The target was the gamma subunit family protein of sarcosine oxidase from Jannaschia.

Target sequence: MSEITRVTDLGMITLRGDLATLSGAVEAATGCDAPDTRMMTASGDFRCLWMSPDELLVTCRRDDASELARRLSAALSDGFATVAEVTDARAVFDVSGPHRAAALAKLMPVDFAALAEAEVRRTRLAQVAAACWDEGDRYRVVCFRSVQDYVEAALRNAARGPFPAAFRA

Starting nanobody (VHH), numbered sequentially rather than by an antibody scheme: QVQLVETGGGLVQPGGSLKLSCAASGSISSIYVMGWYRQAPGKQRELVATMFNSGITSSEDSVKGRFTISRDNAKNTVYLQMNSLKPEDTAVYYCNAILLSEYGTEYWGQGTQVTVSS

Here is the predicted structure of the unmutated complex.
């Protein structure tokens, strides 16, 4: 049986604008390199995730998020970028256990067997938008806070067996 | 692109009422949920109330029974009726819309100030 855990210690900042410009500011503030399309980069506790052709998501420790958002806003103040701390505007879940890929595959159009180590998939989860990526021993799923109850229920239902033996954990 | 315009904020005494409006315009056909968030100085932006396309609504415990979200489908507008206002409700109130697109795009309004004081 897969296990669903609500993550409450993750800080999150969304950035919208020209990706090269955004990535420069993120690298200066966090050390994360610019991510390629549908990929993430990391530096210590920081992650920089490609979310769309004009959007990055930066994750960090919850306690670092407000200061990081302030620094990024200052660095990008020339008027073409949007920076927002979304720590409490998102919900985050970890999906763990040997059947985690099979559970998520019930809900997301993602080939988890082919998912690259640093790959980020922003697509639908059942009827709503979400993103997922691999954290090694678990997959991490982020969704908008307004749909958190729907996503949690969907994840917990999908975590129930049975699972084909061919799915990766 | 989607534009969200909030109106209806202002100064009100404790116990008073305000009705906020958020009008959505632009490429709005894929909006499947709209909602209200608020942010007091030095605090995180927090969810207040949500309206799904289905008509299902929810509100956070701190405002349950006092705030009601509603909509006018013909105008693509959601409202937040705020009753029994308290000084703790003082914040900038932001409208939020989420589009069901390939990337799941989120839009914010510029916010409207609500101040509750004597």
């Amino acid at each position: 049986m897969s296990e669903i855990t609500r993550v409450t210690d993750l800080g999150m900042i969304t950035l919208r604008g020209d990706l090269a410009t955004l990535s420069g500011a993120v690298e200066a503030a966090t050390g994360c390199d610019a991510p390629d399309t549908r990929m993430m980069t990391a530096s210590g506790d920081f992650r920089c995730l490609w979310m769309s052709p004009d959007e990055l998501l930066v994750t960090c420790r919850r306690d670092d998020a407000s200061e990081l958002a302030r620094r990024l806003s200052a660095a990008l103040s020339d008027g073409f970028a949007t920076v927002a701390e979304v720590t409490d505007a998102r919900a985050v879940f970890d999906v763990s256990g040997p059947h985690r890929a099979a559970a998520l595959a019930k809900l997301m159009p993602v080939d988890f067997a082919a998912l690259a180590e640093a790959e980020v998939r922003r697509t639908r989860l059942a009827q709503v938008a979400a993103a997922c990526w691999d954290e090694g021993d678990r997959y991490r799923v982020v969704c908008f806070r307004s749909v958190q109850d729907y996503v949690e229920a969907a994840l917990r239902n999908a975590a129930r067996g049975p699972f084909p033996a061919a799915f990766r954990a | 692109q989607v534009q969200l315009v909030e109106t209806g904020g202002g100064l009100v005494q404790p116990g008073g009422s305000l009705k906020l409006s958020c009008a959505a315009s632009g490429s709005i056909s894929s909006i499947y949920v709209m909602g209200w968030y608020r942010q007091a100085p030095g605090k995180q932006r927090e969810l207040v109330a949500t309206m799904f396309n289905s008509g299902i609504t929810s509100s956070e415990d701190s405002v349950k029974g006092r705030f009601t979200i509603s909509r006018d489908n013909a105008k693509n507008t959601v409202y937040l009726q705020m009753n029994s206002l308290k000084p703790e409700d003082t914040a900038v109130y932001y409208c939020n819309a989420i589009l069901l697109s390939e990337y799941g795009t989120e839009y914010w309004g510029q916010g409207t100030q609500v101040t509750v004081s004597s």

All structures and changes in binding described here were predicted by a computational model, and none was measured at the bench.

The first candidate changed the binder's serine 54 to asparagine, in CDR2, and it ranked better than the starting design. Neither Ser54 nor Asn54 made a lasting contact with the target, so the contacts did not explain the gain. The substitution was carried forward, and this candidate became the running best.

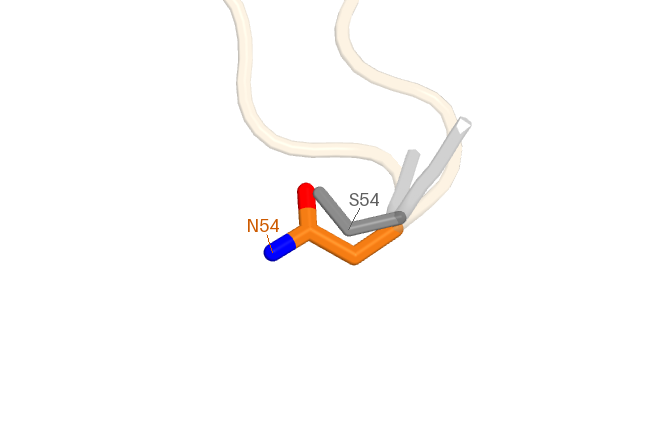
Serine 54 to asparagine, with the old side chain in gray and the new one in orange; target residues, blue in the close-ups, were too distant to be drawn here. These views use one predicted model apiece and draw its polar contacts as dashes; a bond that most other predictions lack is treated as absent in the text.

Changing tyrosine 103 to arginine, in the binder's CDR3, was predicted to weaken binding. Tyr103 had rested against the target's Trp50, Ser52, Pro53 and Arg122, and its backbone had formed a hydrogen bond to that arginine. With Arg103, the model could not place the binder reliably. The loss of a flat ring against this patch probably mattered, and a positive charge near the target's Arg122 may have added to the cost. Tyr103 was kept.

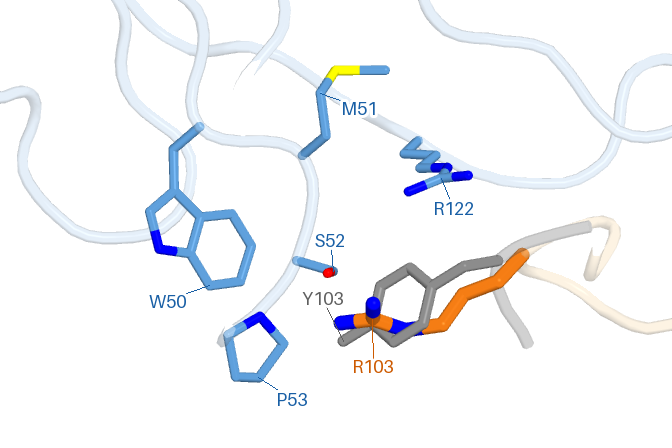
Tyrosine 103 to arginine, shown with the target's Trp50, Met51, Ser52, Pro53 and Arg122.

A candidate with tyrosine 103 to lysine also underperformed the running best in silico. No dependable binding arrangement emerged, so there were no new contacts to set against those of the tyrosine. Like arginine, lysine is a flexible chain ending in a positive charge, and it was plausibly a poor replacement for an aromatic ring beside the target's Trp50 and Pro53. The substitution was dropped.

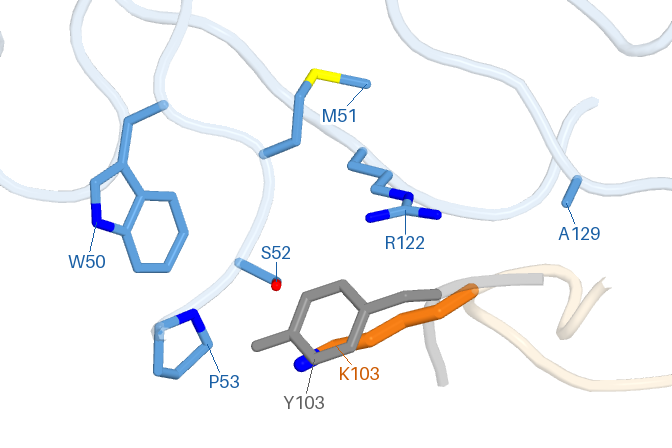
Tyrosine 103 to lysine, with target residues including Trp50, Ser52, Pro53 and Arg122.

At the neighboring CDR3 position, glycine 104 to glutamine ranked far worse than the running best. Gly104 had only grazed the target's Arg122, Ala129 and Phe144, and with Gln104 the predicted complex became uncertain. Replacing glycine both adds bulk and restricts the backbone. A long, neutral side chain may have incurred those costs without offering a compensating interaction, though the prediction could not confirm this. The running best was unchanged.

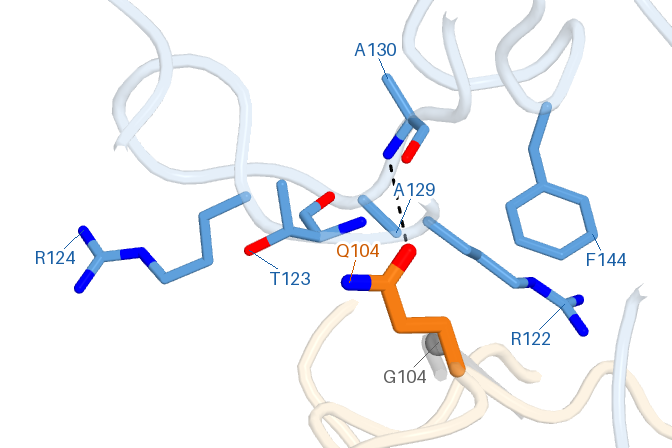
Glycine 104 to glutamine, with target residues including Arg122, Arg124, Ala129 and Phe144.

With the binder's tyrosine 103 changed to aspartate, predicted affinity decreased sharply. The tyrosine's contacts with the target's Trp50, Ser52, Pro53 and Arg122 gave way to a complex too uncertain to interpret. Aspartate is short, charged and costly to remove from water, and it offers little surface for packing. Since both positive and negative replacements had ranked worse, the position seemed to depend on the ring's size and shape more than on any charge pairing. Tyr103 stayed.

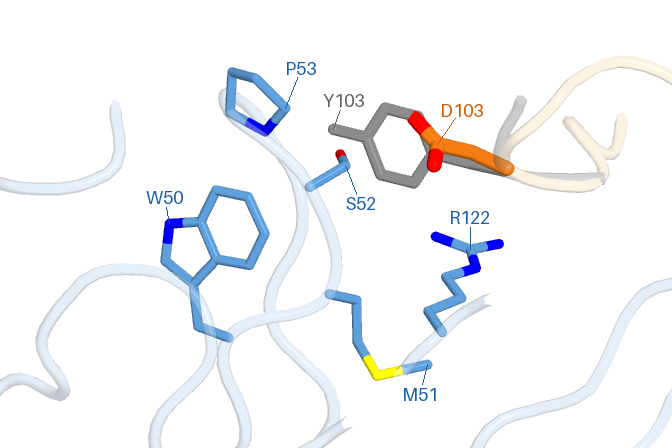
Tyrosine 103 to aspartate, alongside the target's Trp50, Met51, Ser52, Pro53 and Arg122.

The next candidate, threonine 50 to tyrosine in the binder's CDR2, was predicted to bind far worse. Thr50 had sat against Ser146, in a loop of the target, whereas Tyr50 left the binder without a well-defined placement. If a small threonine already reached the target surface, there was probably no room for a much larger aromatic side chain. Thr50 was retained.

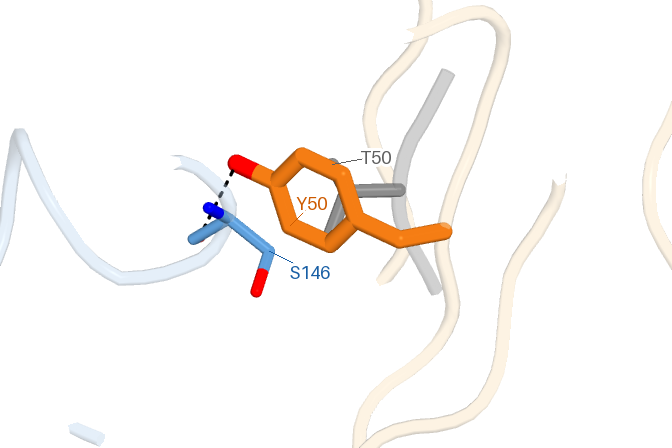
Threonine 50 to tyrosine, next to the target's Ser146.

Substituting glutamate 102 to glutamine, in the binder's CDR3, left the ranking about the same. Glu102 had made only glancing contact with the target's Arg122, and Gln102 brushed Arg122 and the adjacent Thr123 just as lightly. The substitution removed a negative charge while preserving the side chain's size, which suggested that this charge contributed little despite the nearby arginine. It was not carried forward.

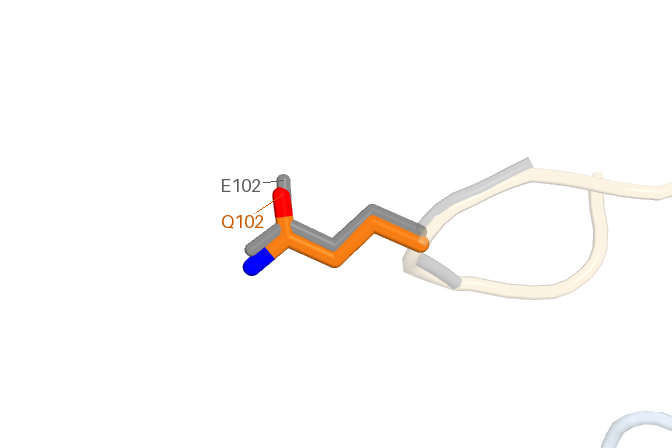
Glutamate 102 to glutamine, with no target residue near enough to be drawn.

Phenylalanine 52 to methionine, in the binder's CDR2, outperformed the running best in silico by a wide margin. Phe52 had packed against the target's Val147, while Met52 lay against Tyr150 in the helix that follows. Elsewhere, the binder's Val33 now met the target's Val147, and the binder's Ser58 gained a hydrogen bond to the target's Asp149. In the binder's framework, Tyr37 lost its packing against the target's Ala89, and Gln44 lost its hydrogen bond to the target's Glu85.

Methionine is hydrophobic like phenylalanine, but slimmer and more flexible, and its sulfur interacts favorably with aromatic rings. The spread of the changes suggested that it let the binder settle differently against the target's stretch from Val147 to Tyr150. Met52 joined Asn54 in the running best.

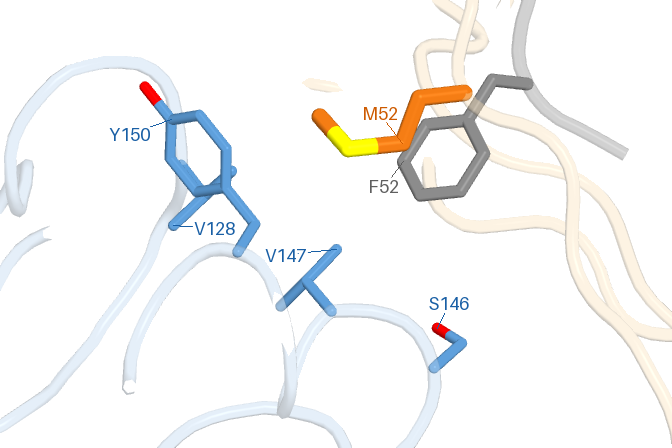
Phenylalanine 52 to methionine, shown with the target's Val128, Ser146, Val147 and Tyr150.

On that new background, isoleucine 98 to glutamine, in CDR3, was predicted to weaken binding greatly. The binder's Ile98 had made a hydrophobic contact with Phe144, on a strand of the target. With Gln98, the model found no convincing way to dock the binder. A polar amide was probably a poor partner for a phenyl ring that had been covered by a branched hydrocarbon. Ile98 remained in place.

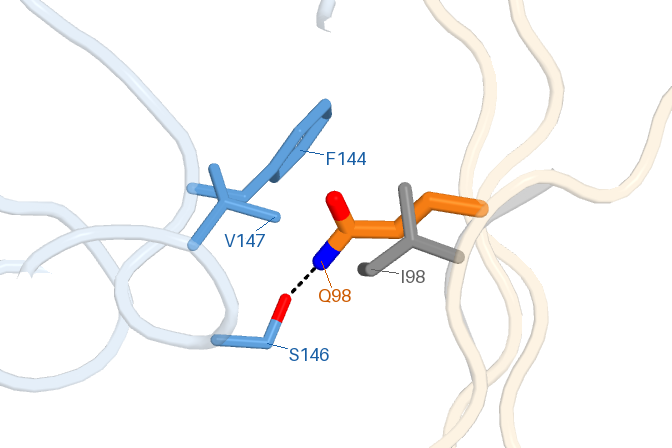
Isoleucine 98 to glutamine, with the target's Phe144, Ser146 and Val147.

Farther along the binder's CDR3, glutamate 106 to tryptophan ranked far worse. Glu106 had formed a salt bridge with the target's Arg90 and had also leaned on the target's Phe144. The Trp106 candidate gave no trustworthy interface. Tryptophan cannot supply the negative charge, and its large ring may not have fitted the space, but this substitution could not separate the two effects. The running best kept Glu106.

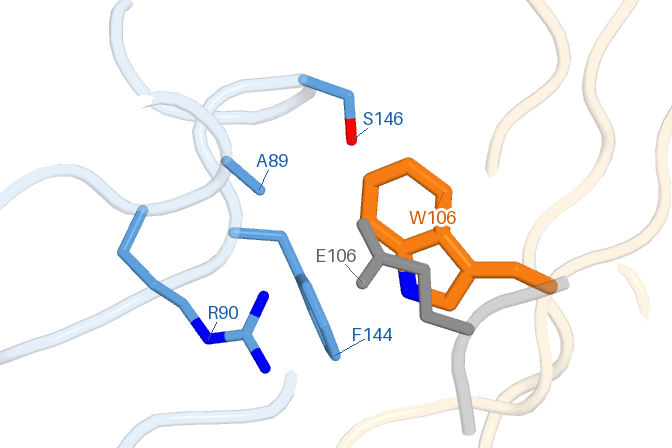
Glutamate 106 to tryptophan, among the target's Ala89, Arg90, Phe144 and Ser146.

In the binder's CDR1, tyrosine 32 to isoleucine caused a large decrease in predicted affinity. Both Tyr32 and Ile32 packed against the target's Val128, and the binder even gained hydrogen bonds from its Tyr37 and Asn96 to the target's Ser146. The contacts therefore did not account for the decline. Isoleucine may have touched the same residue without filling the space as a broad ring did. The candidate was set aside.

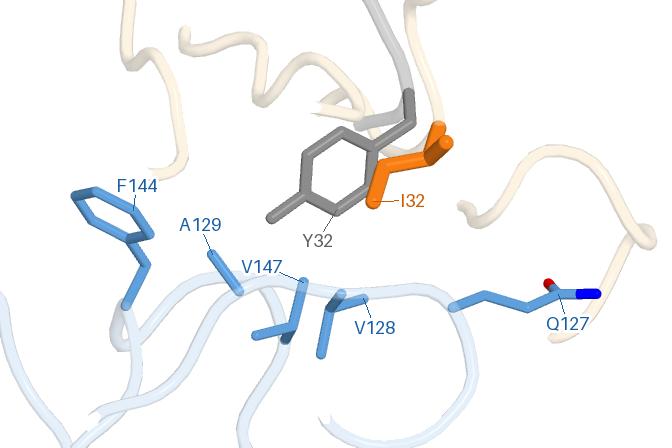
Tyrosine 32 to isoleucine, with the target's Gln127, Val128, Ala129, Phe144 and Val147.

The candidate carrying leucine 100 to glutamine, in CDR3, was predicted to bind about as well as the running best. The binder's Leu100 had lain against the target's Arg124, while Gln100 only skimmed that residue and the target's Gln127. Loosening this contact had no clear cost, so hydrophobic packing here appeared less important than at the binder's position 98, where glutamine had also been tried. With no gain to carry forward, Leu100 stayed.

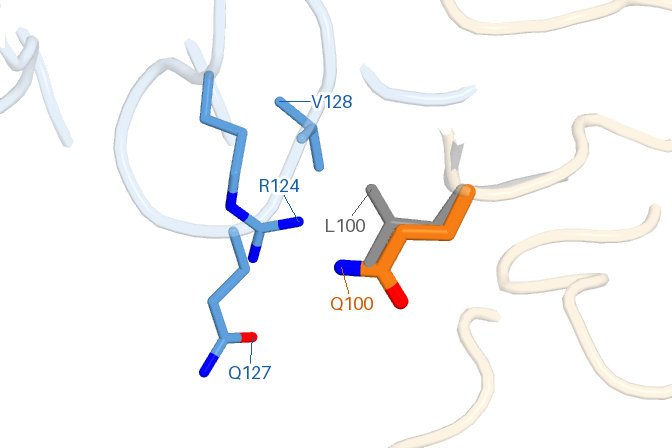
Leucine 100 to glutamine, near the target's Arg124, Gln127 and Val128.

Changing the binder's tyrosine 103 to isoleucine underperformed in silico. In the running best, Tyr103 packed against the target's Ser52, Pro53 and Arg122 and made a backbone hydrogen bond to Arg122. Ile103 preserved the packing and hydrogen bond with the arginine but no longer packed against Ser52 or Pro53. Hydrophobic character alone thus seemed insufficient, and the ring's reach across the patch was the likeliest feature missing from arginine, lysine, aspartate and isoleucine alike. Tyr103 was again retained.

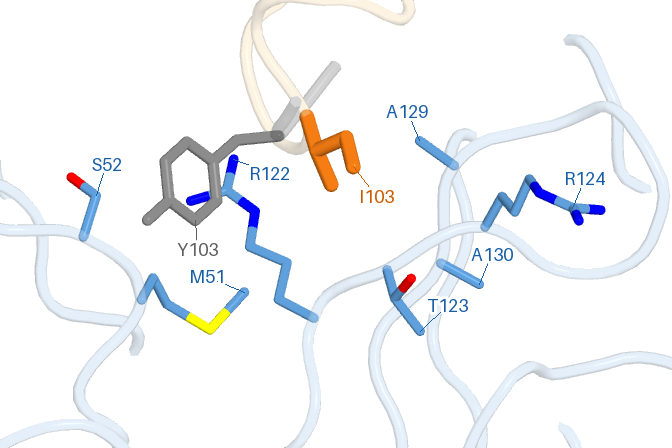
Tyrosine 103 to isoleucine, with target residues including Met51, Ser52, Arg122 and Arg124.

Tyrosine 32 to valine was predicted to bind much worse than the running best. Where the binder's Tyr32 had packed against the target's Val128, Val32 made only faint contact with the target's Gln127 and Val128. Valine's short side chain could explain the looser fit, but isoleucine had kept the Val128 contact and still ranked far worse. Together, these candidates suggested a need for tyrosine's size or flat shape. The substitution was discarded.

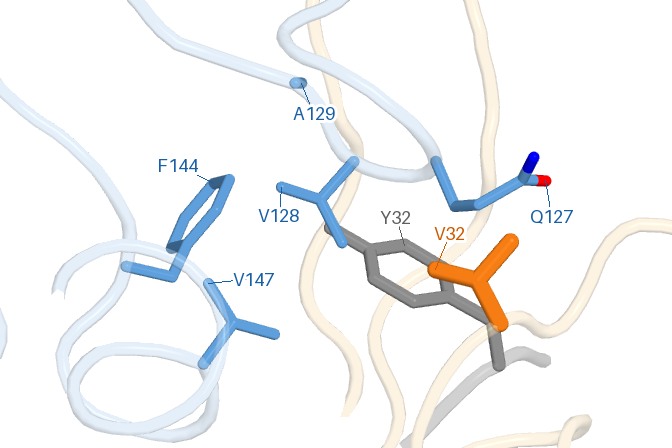
Tyrosine 32 to valine, shown with the target's Gln127, Val128, Ala129, Phe144 and Val147.

When the binder's methionine 52 was changed to leucine, the candidate ranked far worse. Met52 had nestled against the target's Tyr150, which Leu52 scarcely reached. Leucine is similarly hydrophobic, but it is shorter and branched. Given that phenylalanine had also ranked well below methionine, the site appeared to favor a long, unbranched side chain able to bend toward that tyrosine. Met52 was kept.

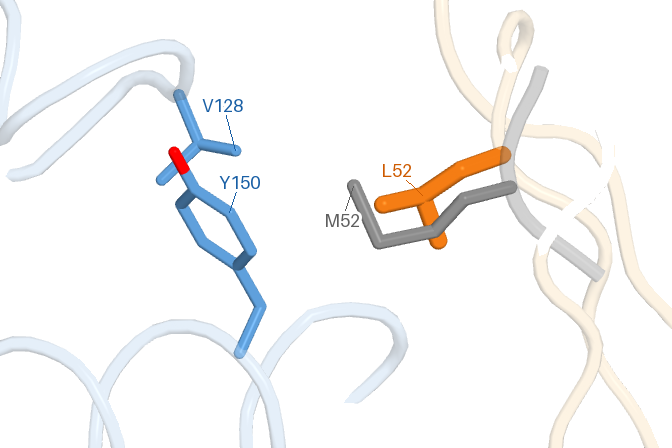
Methionine 52 to leucine, with the target's Val128 and Tyr150.

Glycine 104 to aspartate, in the binder's CDR3, was predicted to strengthen binding. Gly104 had been in only marginal contact with the target's Arg122, Ala129 and Phe144. Asp104 formed a salt bridge with the target's Arg124, packed against Ala129 and made a backbone hydrogen bond to Arg122. The binder's Tyr103 lost its own backbone hydrogen bond to Arg122, while the binder's Tyr37 and Asn96 gained hydrogen bonds to the target's Ser146.

The contrast with glutamine suggested that a side chain here paid off when it was short and could pair with the target's Arg124. Glutamine had been tried before Met52 was introduced, however, so the comparison was imperfect. Asp104 was added to the running best, alongside Met52 and Asn54.

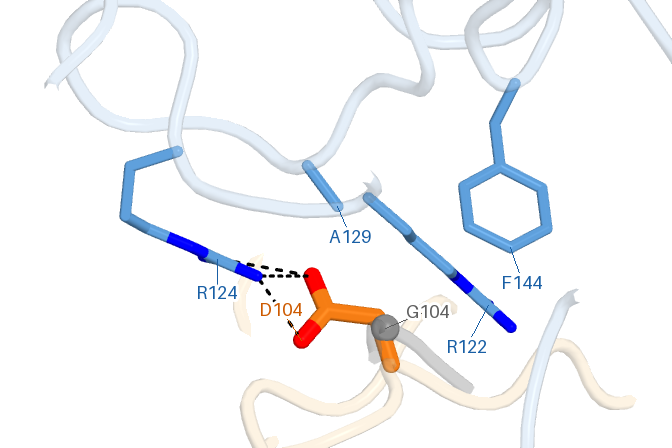
Glycine 104 to aspartate, among the target's Arg122, Arg124, Ala129 and Phe144.

Threonine 50 to tyrosine was then tried on this updated running best, and predicted affinity again decreased steeply. By now, the binder's Thr50 both packed against the target's Ser146 and formed a hydrogen bond to its backbone. With Tyr50, the model could not settle on a bound structure. The same result on both backgrounds supported the inference that this spot was too tight for a large ring. Thr50 stayed.

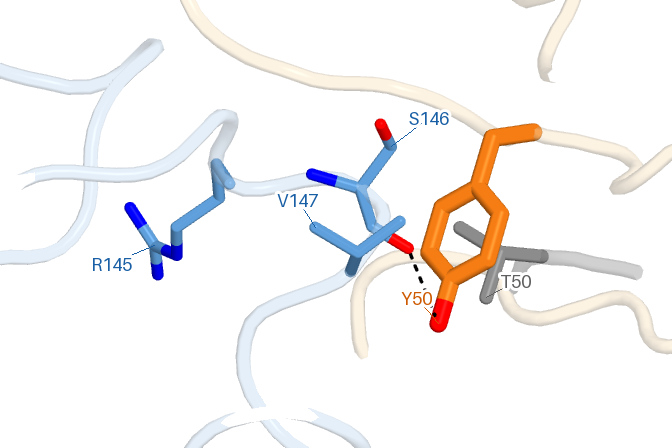
Threonine 50 to tyrosine, beside the target's Arg145, Ser146 and Val147.

A candidate with isoleucine 98 to threonine underperformed heavily in silico. The binder's Thr98 still packed against the target's Phe144 and added a hydrogen bond to the target's Ser146, but the binder's Tyr37 and Asn96 lost their hydrogen bonds to that serine. The binder's Leu100 gained packing against the target's Arg124, while its Tyr103 lost packing against the target's Arg122. The smaller, more polar threonine may have covered Phe144 less well and disturbed the bonding around Ser146. As with glutamine, the result pointed to a preference for a hydrophobic residue, and Ile98 was retained.

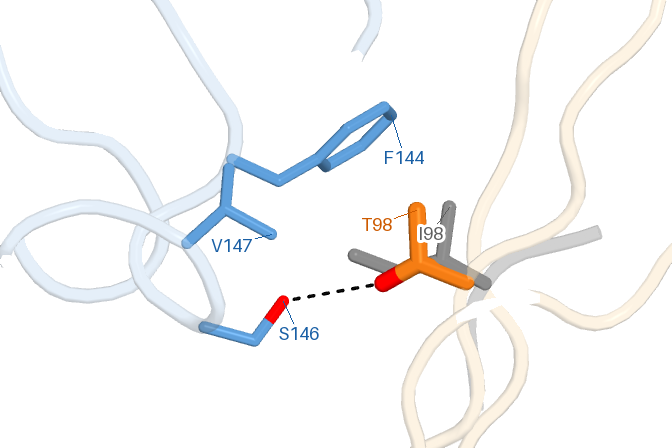
Isoleucine 98 to threonine, with the target's Phe144, Ser146 and Val147.

The best design overall combined serine 54 to asparagine, phenylalanine 52 to methionine and glycine 104 to aspartate. It ranked far better than the starting nanobody, and its interface was predicted with confidence.

Final sequence: QVQLVETGGGLVQPGGSLKLSCAASGSISSIYVMGWYRQAPGKQRELVATMMNNGITSSEDSVKGRFTISRDNAKNTVYLQMNSLKPEDTAVYYCNAILLSEYDTEYWGQGTQVTVSS

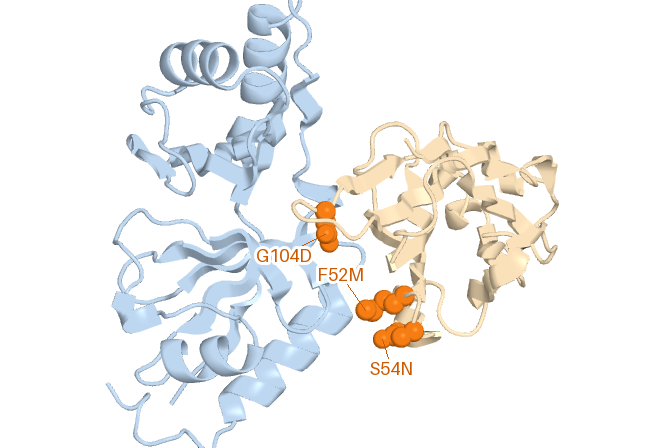
The whole final complex, with the target in pale blue, the binder in pale orange and the side chains that differ from the start as orange spheres.

Taken together, the predictions favored a binder that met this target's nonpolar patches with side chains of particular shapes. These were a flexible methionine at binder position 52 against the target's Tyr150, a hydrophobic isoleucine at 98 against its Phe144, a tyrosine at 32 against its Val128, and a tyrosine at 103 across its Trp50, Ser52, Pro53 and Arg122. They also favored acidic residues where salt bridges could form, with the binder's Asp104 and Glu106 facing the target's Arg124 and Arg90, respectively. A small threonine at binder position 50 suited the target's Ser146, which also formed hydrogen bonds with the binder's Tyr37 and Asn96, although those positions were never varied. Asparagine was preferred at binder position 54 for no reason visible in the contacts, and positions 100 and 102 tolerated glutamine.

The binder substitutions to avoid, according to the predictions, were a bulky ring at 50, leucine or a return to phenylalanine at 52, smaller branched residues at 32, polar residues at 98, charged or aliphatic residues at 103, glutamine at 104, and tryptophan in place of the acid at 106.